Target, a cupin domain-containing protein from Klebsiella: GARPTGGAPQVAGAMIYGEPQDAFTCGLFSSTEGSFTMTYPFTEHATVLEGEVELTVAGGEPQRFAPGDSWFVKQGTEVEWKILTPRFVKHYLANVETR

Starting binder, a nanobody (VHH): EVQLVESGGGVVQPGGSLRLSCAASGFTLSSAIMYWYRQAAGIERELIAQIISDYIPWYVDSVKGRFTISRDNSENTMYLQMNSLRAEDTGLYYCAALGPDDDEGAFSLYWGQGTLVTVSS

Folding the sequences together gives this model.
């Protein structure tokens, strides 16, 4: 799961569609400034609504995302998050594949 | 072989506390979404808490503020701290995990067998 790699952010979520245990969900995620590393338990498409974040896929280069920018991350990918602003908000759509 | 084993259930009076444990073997908890469910008699199993990381918990409204989900990676164990217990919290409590299996990023859902919590005076 997620591990802090800098200051510990405070996070919150709000579901728009689905429930936490569902394979397919979408919602809002917010966080304060901070860093953590996460192995994605789902495939996610997300769009930044507020603030800025830097994502680094393991073995890759950092990429910076600002309001209106989107990313796609496949299930199982390890990503370092650096939230660069006091407040960050994204809209996400997530899907869990199981065997 | 993946196994999840719950423990810590018992009989407690209203207002009391219990700490449930879910010991995992066959995979590493830190790479999974972990869940607690409960099932009261005659009711379908209900998701009550979820944790994606040490920092991303979710709770159903009926337990929010009273229950705390956490994990201890050194013990490969998830916990549910249950405070201010009420009669309606009585039920069979299951842990579950959605995590990678050995096959290149595939994920599977695993269940424990449950531990009984009885809240009665």
């Amino acid at each position: 799961g997620a591990r802090p790699t800098g200051g510990a952010p405070q996070v919150a979520g709000a579901m728009i569609y689905g429930e936490p245990q569902d394979a397919f969900t979408c919602g809002l995620f917010s966080s304060t400034e901070g860093s953590f590393t996460m192995t994605y338990p789902f495939t996610e498409h997300a769009t930044v609504l507020e603030g800025e974040v830097e994502l680094t896929v393991a073995g890759g280069e950092p990429q910076r995302f600002a309001p209106g920018d989107s990313w796609f991350v496949k299930q199982g990918t390890e990503v370092e998050w650096k939230i660069l602003t006091p407040r960050f908000v994204k809209h996400y759509l997530a899907n869990v594949e199981t065997r | 072989e993946v196994q999840l084993v719950e423990s810590g259930g018992g009989v407690v009076q209203p207002g009391g506390s219990l700490r449930l444990s879910c010991a995992a073997s066959g995979f590493t908890l830190s790479s999974a979404i972990m869940y607690w469910y409960r099932q009261a008699a005659g009711i379908e199993r209900e998701l009550i808490a979820q944790i994606i990381s040490d920092y991303i918990p979710w709770y159903v409204d009926s337990v929010k503020g009273r229950f705390t989900i956490s994990r201890d990676n050194s013990e490969n164990t998830m916990y549910l701290q249950m405070n201010s217990l009420r009669a309606e919290d009585t039920g069979l409590y299951y842990c579950a995990a959605l995590g990678p299996d050995d096959d290149e990023g595939a994920f599977s859902l695993y269940w424990g067998q449950g531990t009984l919590v009885t809240v009665s005076s």

The site spans several strands and loops of the target. The nanobody's CDR2 lies against the target's N-terminal stretch, while its Y35, L47, Q50 and W58 gather around a loop carrying target P20 and Q21. Binder I33, I52 and F107, one from each CDR, meet at target P41, and CDR3 also follows the target's C-terminal tail from V96 to R99.

Residues are numbered sequentially along each chain, not by an antibody scheme. Every structure and every change in binding described here is computed rather than measured. Each candidate is made from, and compared with, the working design, meaning the best sequence so far.

## Candidate 1: Y55->V

The predicted affinity of the Y55->V variant comes out ahead of the starting design's. In CDR2, the tyrosine rests against target P4 and A8, whereas valine meets target F36 on a strand. A compact, branched side chain may suit that aromatic surface, enough to offset the loss of a hydrogen bond from binder Q50 to the backbone of target P20. V55 is carried forward.

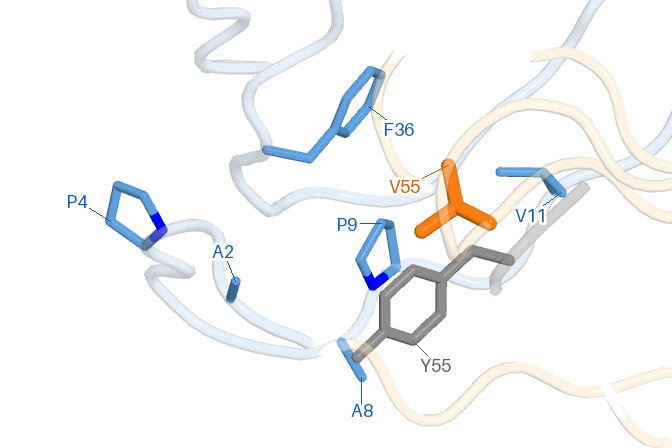
Y55->V, with the old side chain in gray, the new one in orange, and target residues including P4, A8 and F36 in blue. Each close-up shows one of several predicted models, with close polar atoms joined by dashes; the discussion ignores those that don't recur across predictions.

## Candidate 2: S31->F/I52->M

With S31->F/I52->M, the binder is predicted to underperform the working design by a wide margin. S31 in CDR1 normally touches target T39, and I52 in CDR2 sits against target P41 and F42. The variant cannot be placed reliably. A bulky ring or a longer, more flexible chain could disturb this close fit, but their effects cannot be separated.

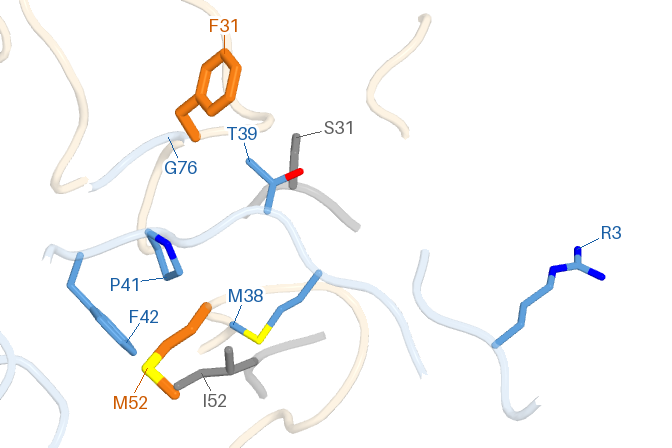
S31->F/I52->M beside target T39, P41 and F42.

## Candidate 3: S30->A/S53->R

The expectation is that S30->A/S53->R greatly weakens binding. In the working design, CDR1's S30 hydrogen-bonds to target R3, and CDR2's S53 just grazes target M38. No trustworthy binding mode emerges for the variant. Alanine lacks serine's hydroxyl, and arginine brings bulk and positive charge to a small residue's place, so either could be responsible.

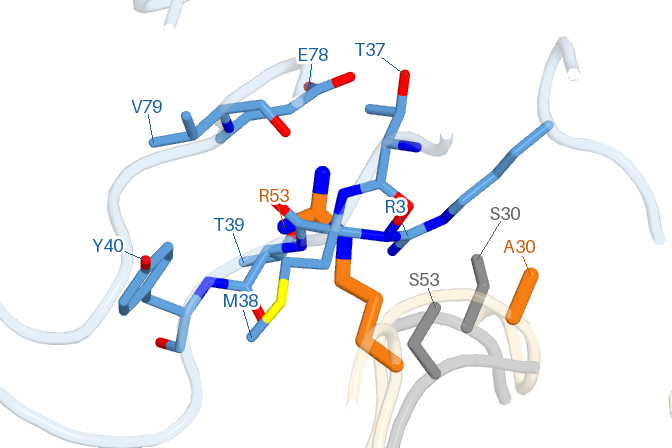
S30->A/S53->R laid onto the earlier pose, near target R3, T37 and M38.

## Candidate 4: Q50->S

The computed affinity of the Q50->S variant falls far behind that of the working design. Q50, in CDR2, still leans on target P20 even without its original hydrogen bond. Serine may be too short to reach the proline ring, although the variant's placement is too uncertain to confirm this.

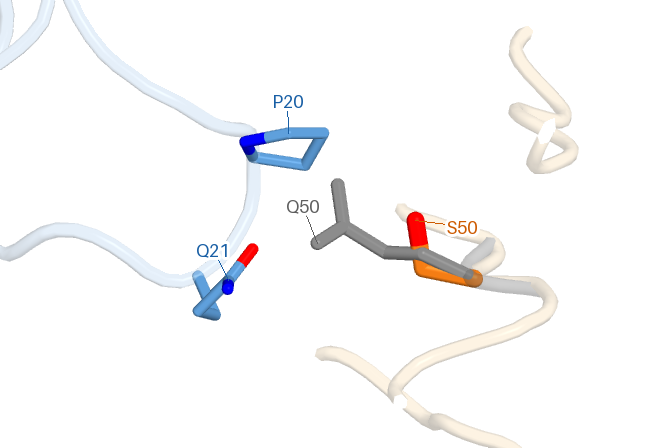
Q50->S superimposed on the earlier pose, with target P20 and Q21.

## Candidate 5: L98->K/D103->T

Carrying L98->K/D103->T, the binder does much worse in prediction than the working design. Both positions are in CDR3, where L98 contacts target V96 and D103 forms a salt bridge with target R99. The pair puts a charge at a hydrophobic contact and removes an acid beside an arginine. Both changes are plausibly costly, and no dependable structure is available to distinguish them.

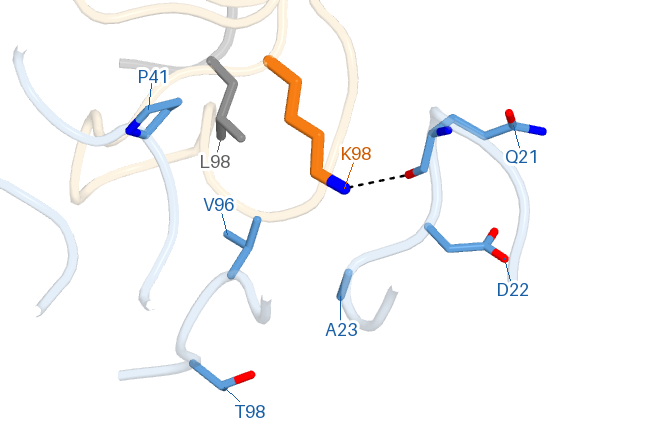
L98->K among target Q21, P41, V96 and T98.

## Candidate 6: I56->Y/D101->Y

I56->Y/D101->Y is expected to weaken binding sharply. Beforehand, I56 in CDR2 lies against target F29, and D101 in CDR3 only brushes target R99. Where the tyrosines would settle is unclear. One might crowd the strand surface, while the other removes negative charge near the target's arginine.

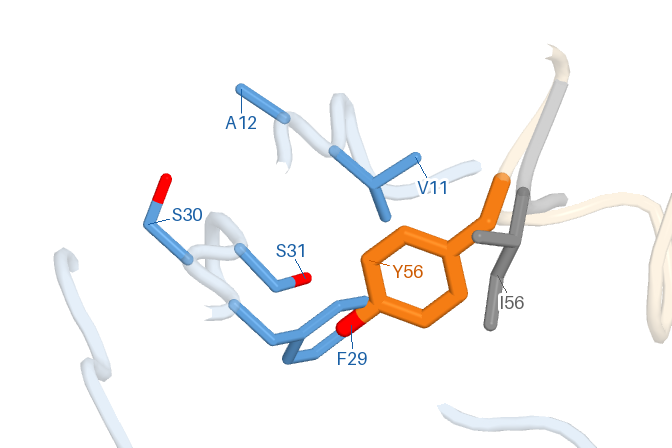
I56->Y laid onto the earlier pose, near target V11 and F29.

## Candidate 7: W58->L/F107->G

Set against the working design, the W58->L/F107->G variant comes out behind in predicted affinity. W58 in CDR2 covers target P20. F107 in CDR3 nestles against target P41, Q75 and G76, and its backbone hydrogen-bonds to that of target R99. Removing both aromatic side chains probably sacrifices packing. The variant has no reliable pose, and the contacts do not explain why it suffers less than the preceding candidate.

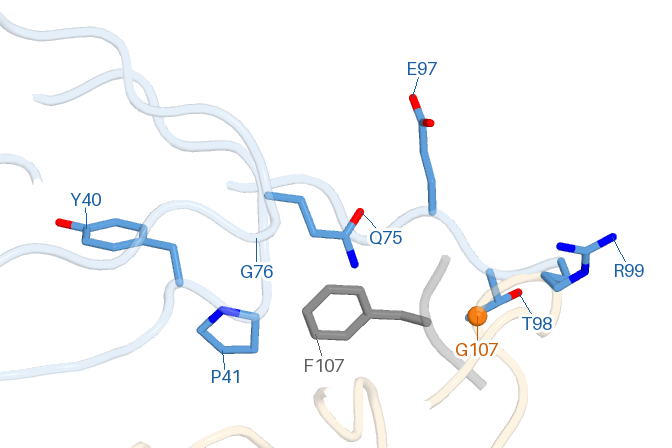
F107->G overlaid on the earlier pose, with target P41, Q75, G76 and R99.

## Candidate 8: Y35->E/F107->I

With Y35->E/F107->I, the modelled binder falls far short of the working design. Y35 in CDR1 makes only light contact with target Q21, while F107 occupies the patch at target P41, Q75 and G76. Isoleucine is hydrophobic but lacks a flat ring, and glutamate adds a charge that may go unpaired. Without a credible complex, both explanations remain tentative.

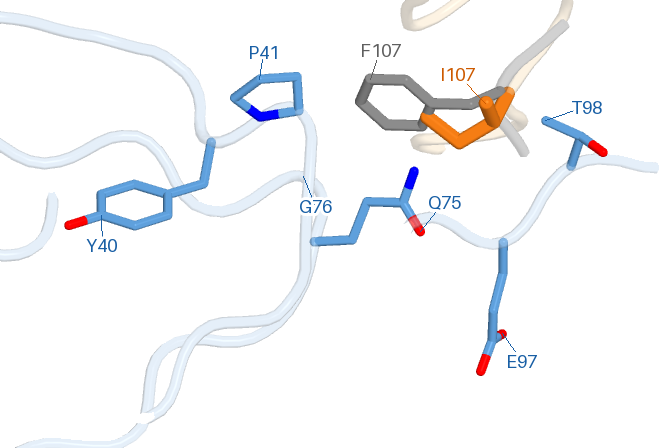
F107->I placed on the earlier pose, facing target P41, Q75 and G76.

## Candidate 9: Q50->Y

The prediction is that Q50->Y weakens binding severely. Glutamine's contact with target P20 gives way to an unresolved arrangement. Aromatic rings often stack well on proline, but here both the larger tyrosine and the smaller serine lose, which suggests that glutamine's particular length and polarity matter.

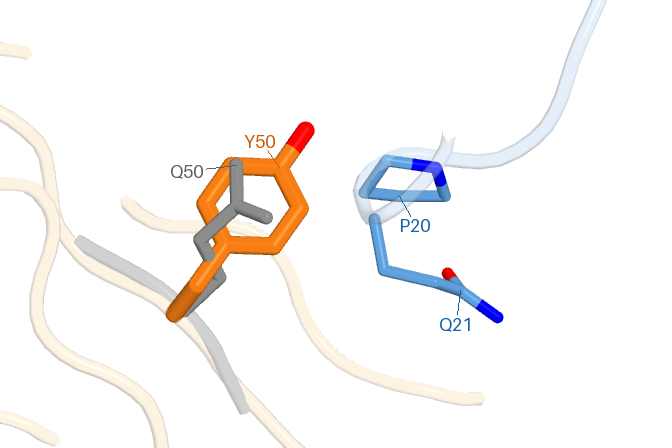
Q50->Y laid onto the earlier pose, beside target P20 and Q21.

## Candidate 10: D101->W/F107->R

The modelled affinity of the D101->W/F107->R variant trails far behind the working design's. CDR3 loses an acid at the edge of target R99 and trades the ring on target P41, Q75 and G76 for a positive side chain. Charge repulsion and poorer packing are both reasonable suspects, though the new contacts cannot be established.

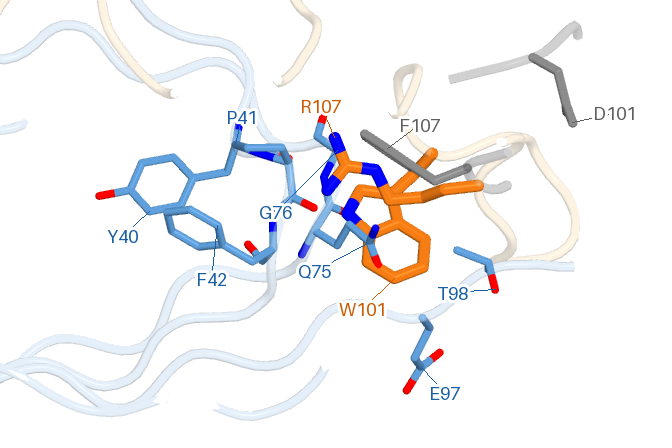
D101->W/F107->R superimposed on the earlier pose, with target P41, F42, Q75 and G76.

## Candidate 11: Y35->R/L98->R

Given Y35->R/L98->R, the binder is computed to underperform the working design badly. Long, positive side chains replace the tyrosine skimming target Q21 and the leucine against target V96, and no convincing pose results. As with lysine in candidate 5, charge may be unwelcome at binder position 98, but neither candidate tests that alone.

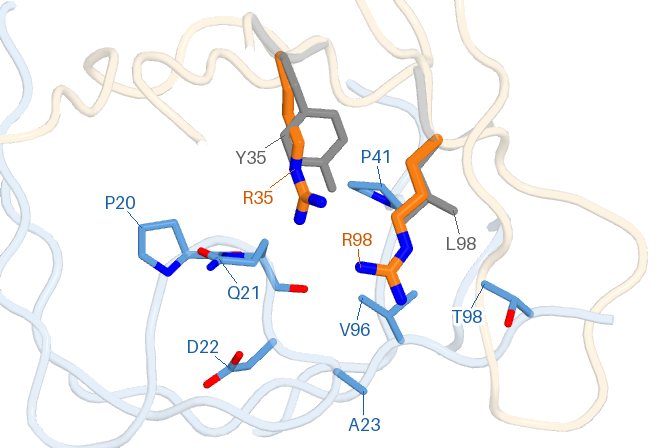
Y35->R/L98->R overlaid on the earlier pose, near target Q21, D22 and V96.

## Candidate 12: V55->M

V55->M is predicted to weaken binding greatly. Valine sits against target F36, whereas the methionine variant has no well-defined position on the target. Since both side chains are nonpolar, shape is the likelier issue: methionine, like the original tyrosine, extends much farther than valine.

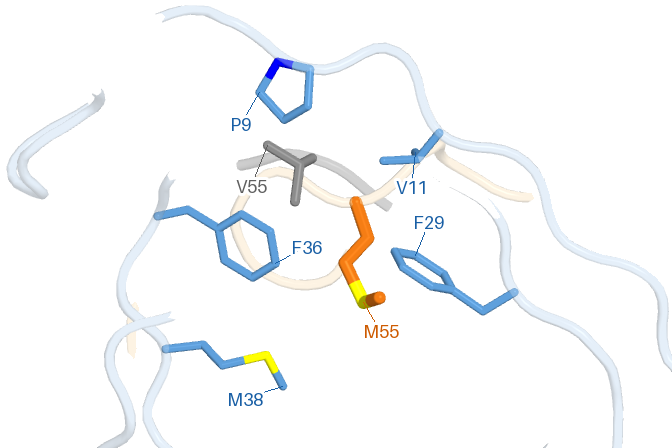
V55->M placed on the earlier pose, among target P9, V11, F29 and F36.

## Candidate 13: E104->D/F107->W

The predicted affinity of the E104->D/F107->W variant comes out ahead of the working design's. In CDR3, E104 has no lasting contact with the target, but the shorter D104 forms a salt bridge with target R99. W107 retains phenylalanine's contacts with target P41, Q75 and G76, along with the backbone hydrogen bond to R99. A better-placed carboxylate, a broader ring or both could account for the gain. Both substitutions join V55 in the working design.

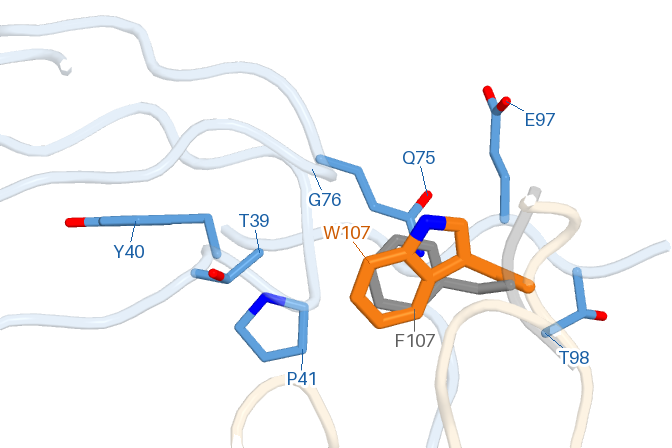
F107->W against target Y40, P41, Q75 and G76.

## Candidate 14: D104->S

With D104->S, the binder is predicted to perform far below the new working design. The salt bridge to target R99 disappears, serine finds no stable partner, and the binder shifts on the target. This single substitution suggests that D104 helps hold CDR3 in place, although it does not reveal how much of the previous gain belongs to W107.

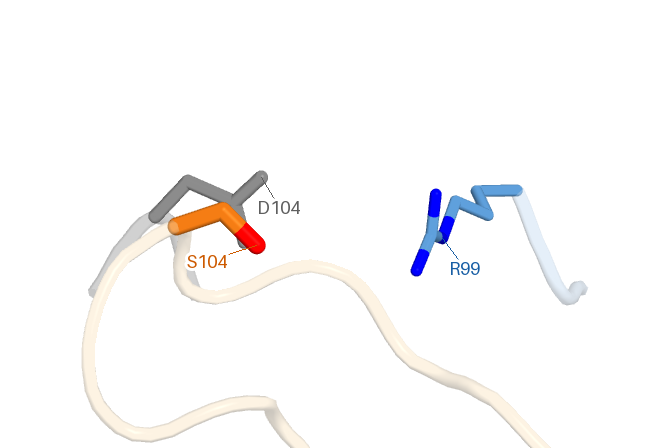
D104->S next to target R99.

## Candidate 15: Q50->S/A106->S

The expectation for Q50->S/A106->S is much weaker binding. Q50 ordinarily contacts target P20, and A106 in CDR3 lies against target R99. The variant's own contacts are uncertain. Q50->S alone is already damaging in candidate 4, so this result says little about adding a hydroxyl at binder position 106.

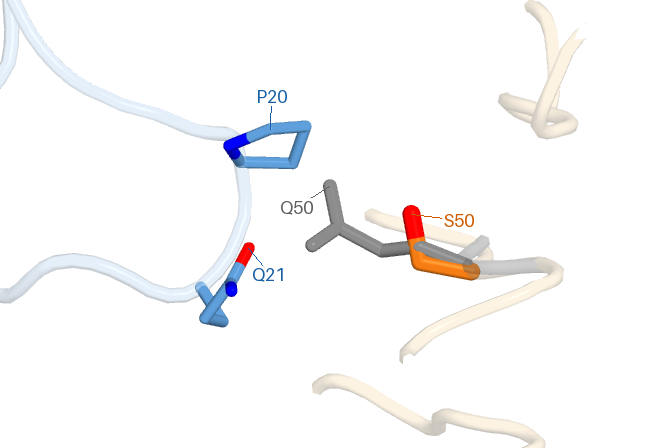
Q50->S overlaid on the earlier pose, near target P20 and Q21.

## Candidate 16: I33->M/V55->A

In computed affinity, the I33->M/V55->A variant lands far behind the working design. I33 in CDR1 rests on target P41, and V55 now touches target P9 as well as F36. Neither replacement keeps a consistent contact, and the binder adopts a different pose. The branched side chains may help fix its orientation, though their separate contributions are unknown.

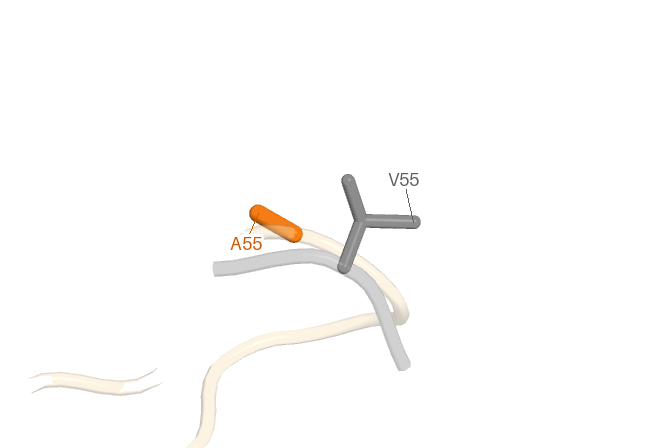
V55->A with the old binder laid onto the new pose, where no target residue is close enough to be drawn.

## Candidate 17: S53->D

Carrying S53->D, the binder is modelled to underperform the working design. At this stage, S53 in CDR2 hydrogen-bonds to the backbone of target T37 and contacts target M38. Aspartate keeps the M38 contact and reaches target G1 and A2, but loses the hydrogen bond. Touching the end of the chain is probably poor compensation for a well-placed hydroxyl.

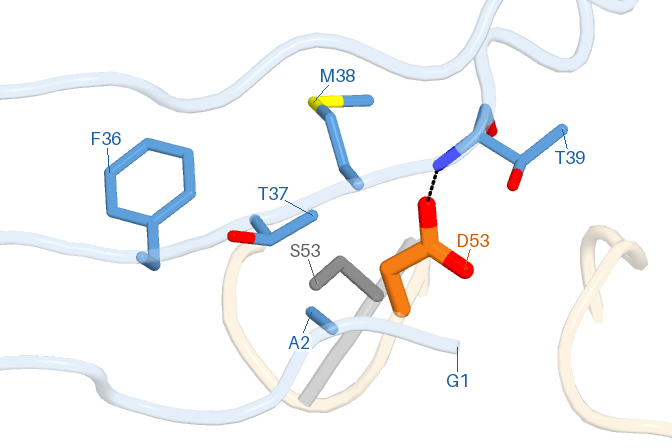
S53->D with target G1, A2, T37 and M38.

## Candidate 18: L98->H

L98->H is expected to cause a large loss of binding. Leucine's contact with target V96 is replaced by a complex too uncertain to interpret. Here position 98 changes alone, and the result agrees with the lysine and arginine candidates: the target's valine appears to prefer an aliphatic partner to a polar one.

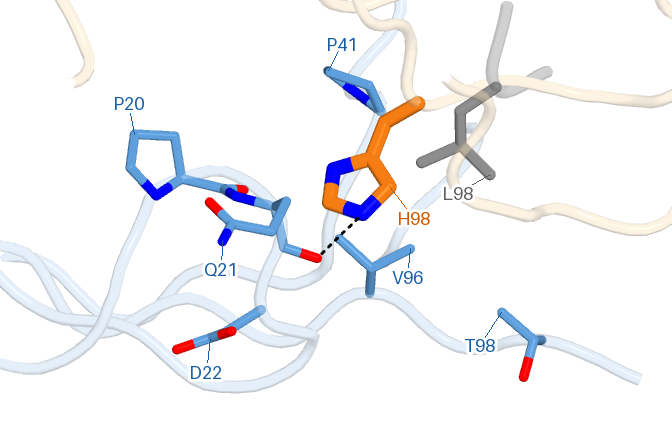
L98->H near target Q21, P41, V96 and T98.

## Candidate 19: S108->D/L109->N

Set against the working design, the S108->D/L109->N variant comes out ahead in predicted affinity. In CDR3, S108 only skims target T98 and R99, whereas D108 forms a salt bridge with R99. L109 has no persistent target contact, and N109 lightly touches target T98. Elsewhere, binder S31 loses its contact with target T39. The new charge pair is a plausible source of the gain, but neither substitution is tested alone. Both are kept.

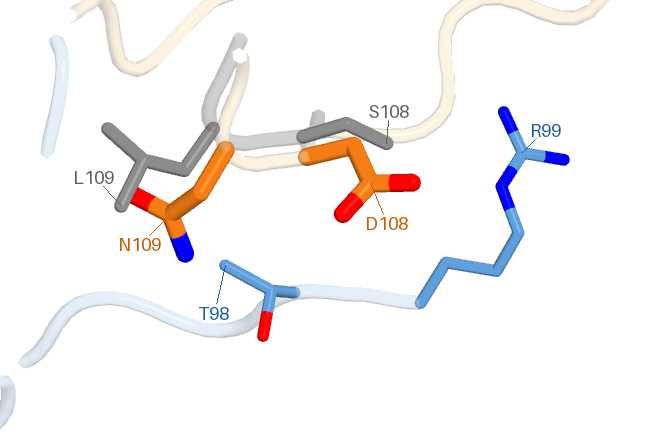
S108->D/L109->N beside target T98 and R99.

## The resulting design

Candidate 19 is the best design overall: EVQLVESGGGVVQPGGSLRLSCAASGFTLSSAIMYWYRQAAGIERELIAQIISDVIPWYVDSVKGRFTISRDNSENTMYLQMNSLRAEDTGLYYCAALGPDDDDGAWDNYWGQGTLVTVSS

It differs from the start by Y55->V/E104->D/F107->W/S108->D/L109->N. It is predicted to bind far better than the starting nanobody, and its interface is modelled with confidence.

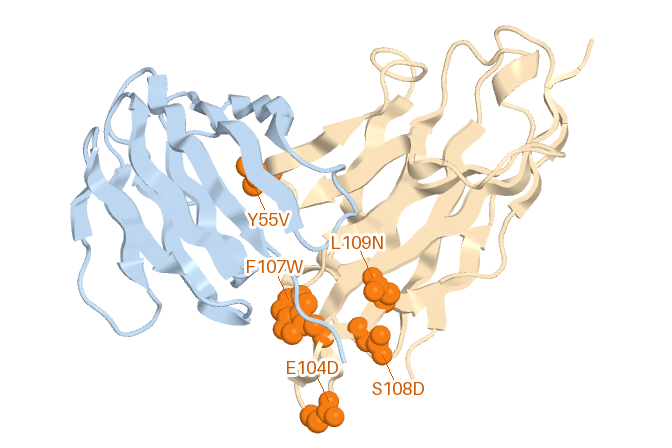
The whole final complex, with the target in pale blue, the binder in pale orange, and side chains that differ from the start as orange spheres.

## What this target wants from a binder

The predictions favor an acidic CDR3 around target R99. In the final model, binder D101, D104 and D108 form salt bridges with this arginine, while A106 lies against it and W107 pairs with its backbone. Placement seems to matter as well as charge, since glutamate at 104 does not engage the target and aspartate at 53 is a setback.

They also favor closely fitted hydrophobic side chains. An aromatic ring at binder position 107 covers target P41, Q75 and G76, with binder I33 and I52 against target P41 and F42. Leucine at binder 98 suits target V96, compact valine at 55 suits target F36, and binder I56 meets target F29. Binder Y35, L47 and W58 enclose the target's P20 and Q21 loop. Among the binder's polar residues, serine is preferred at 53 and glutamine at 50, although the final contacts do not explain the preference for glutamine.

The clearest things to avoid, each predicted to weaken binding on its own, are serine or tyrosine at binder position 50, aspartate at 53, methionine at 55, histidine at 98 and serine at 104. With less certainty, because the evidence comes from paired substitutions, the predictions also disfavor positive charge in CDR3 and the loss of the aromatic ring at 107.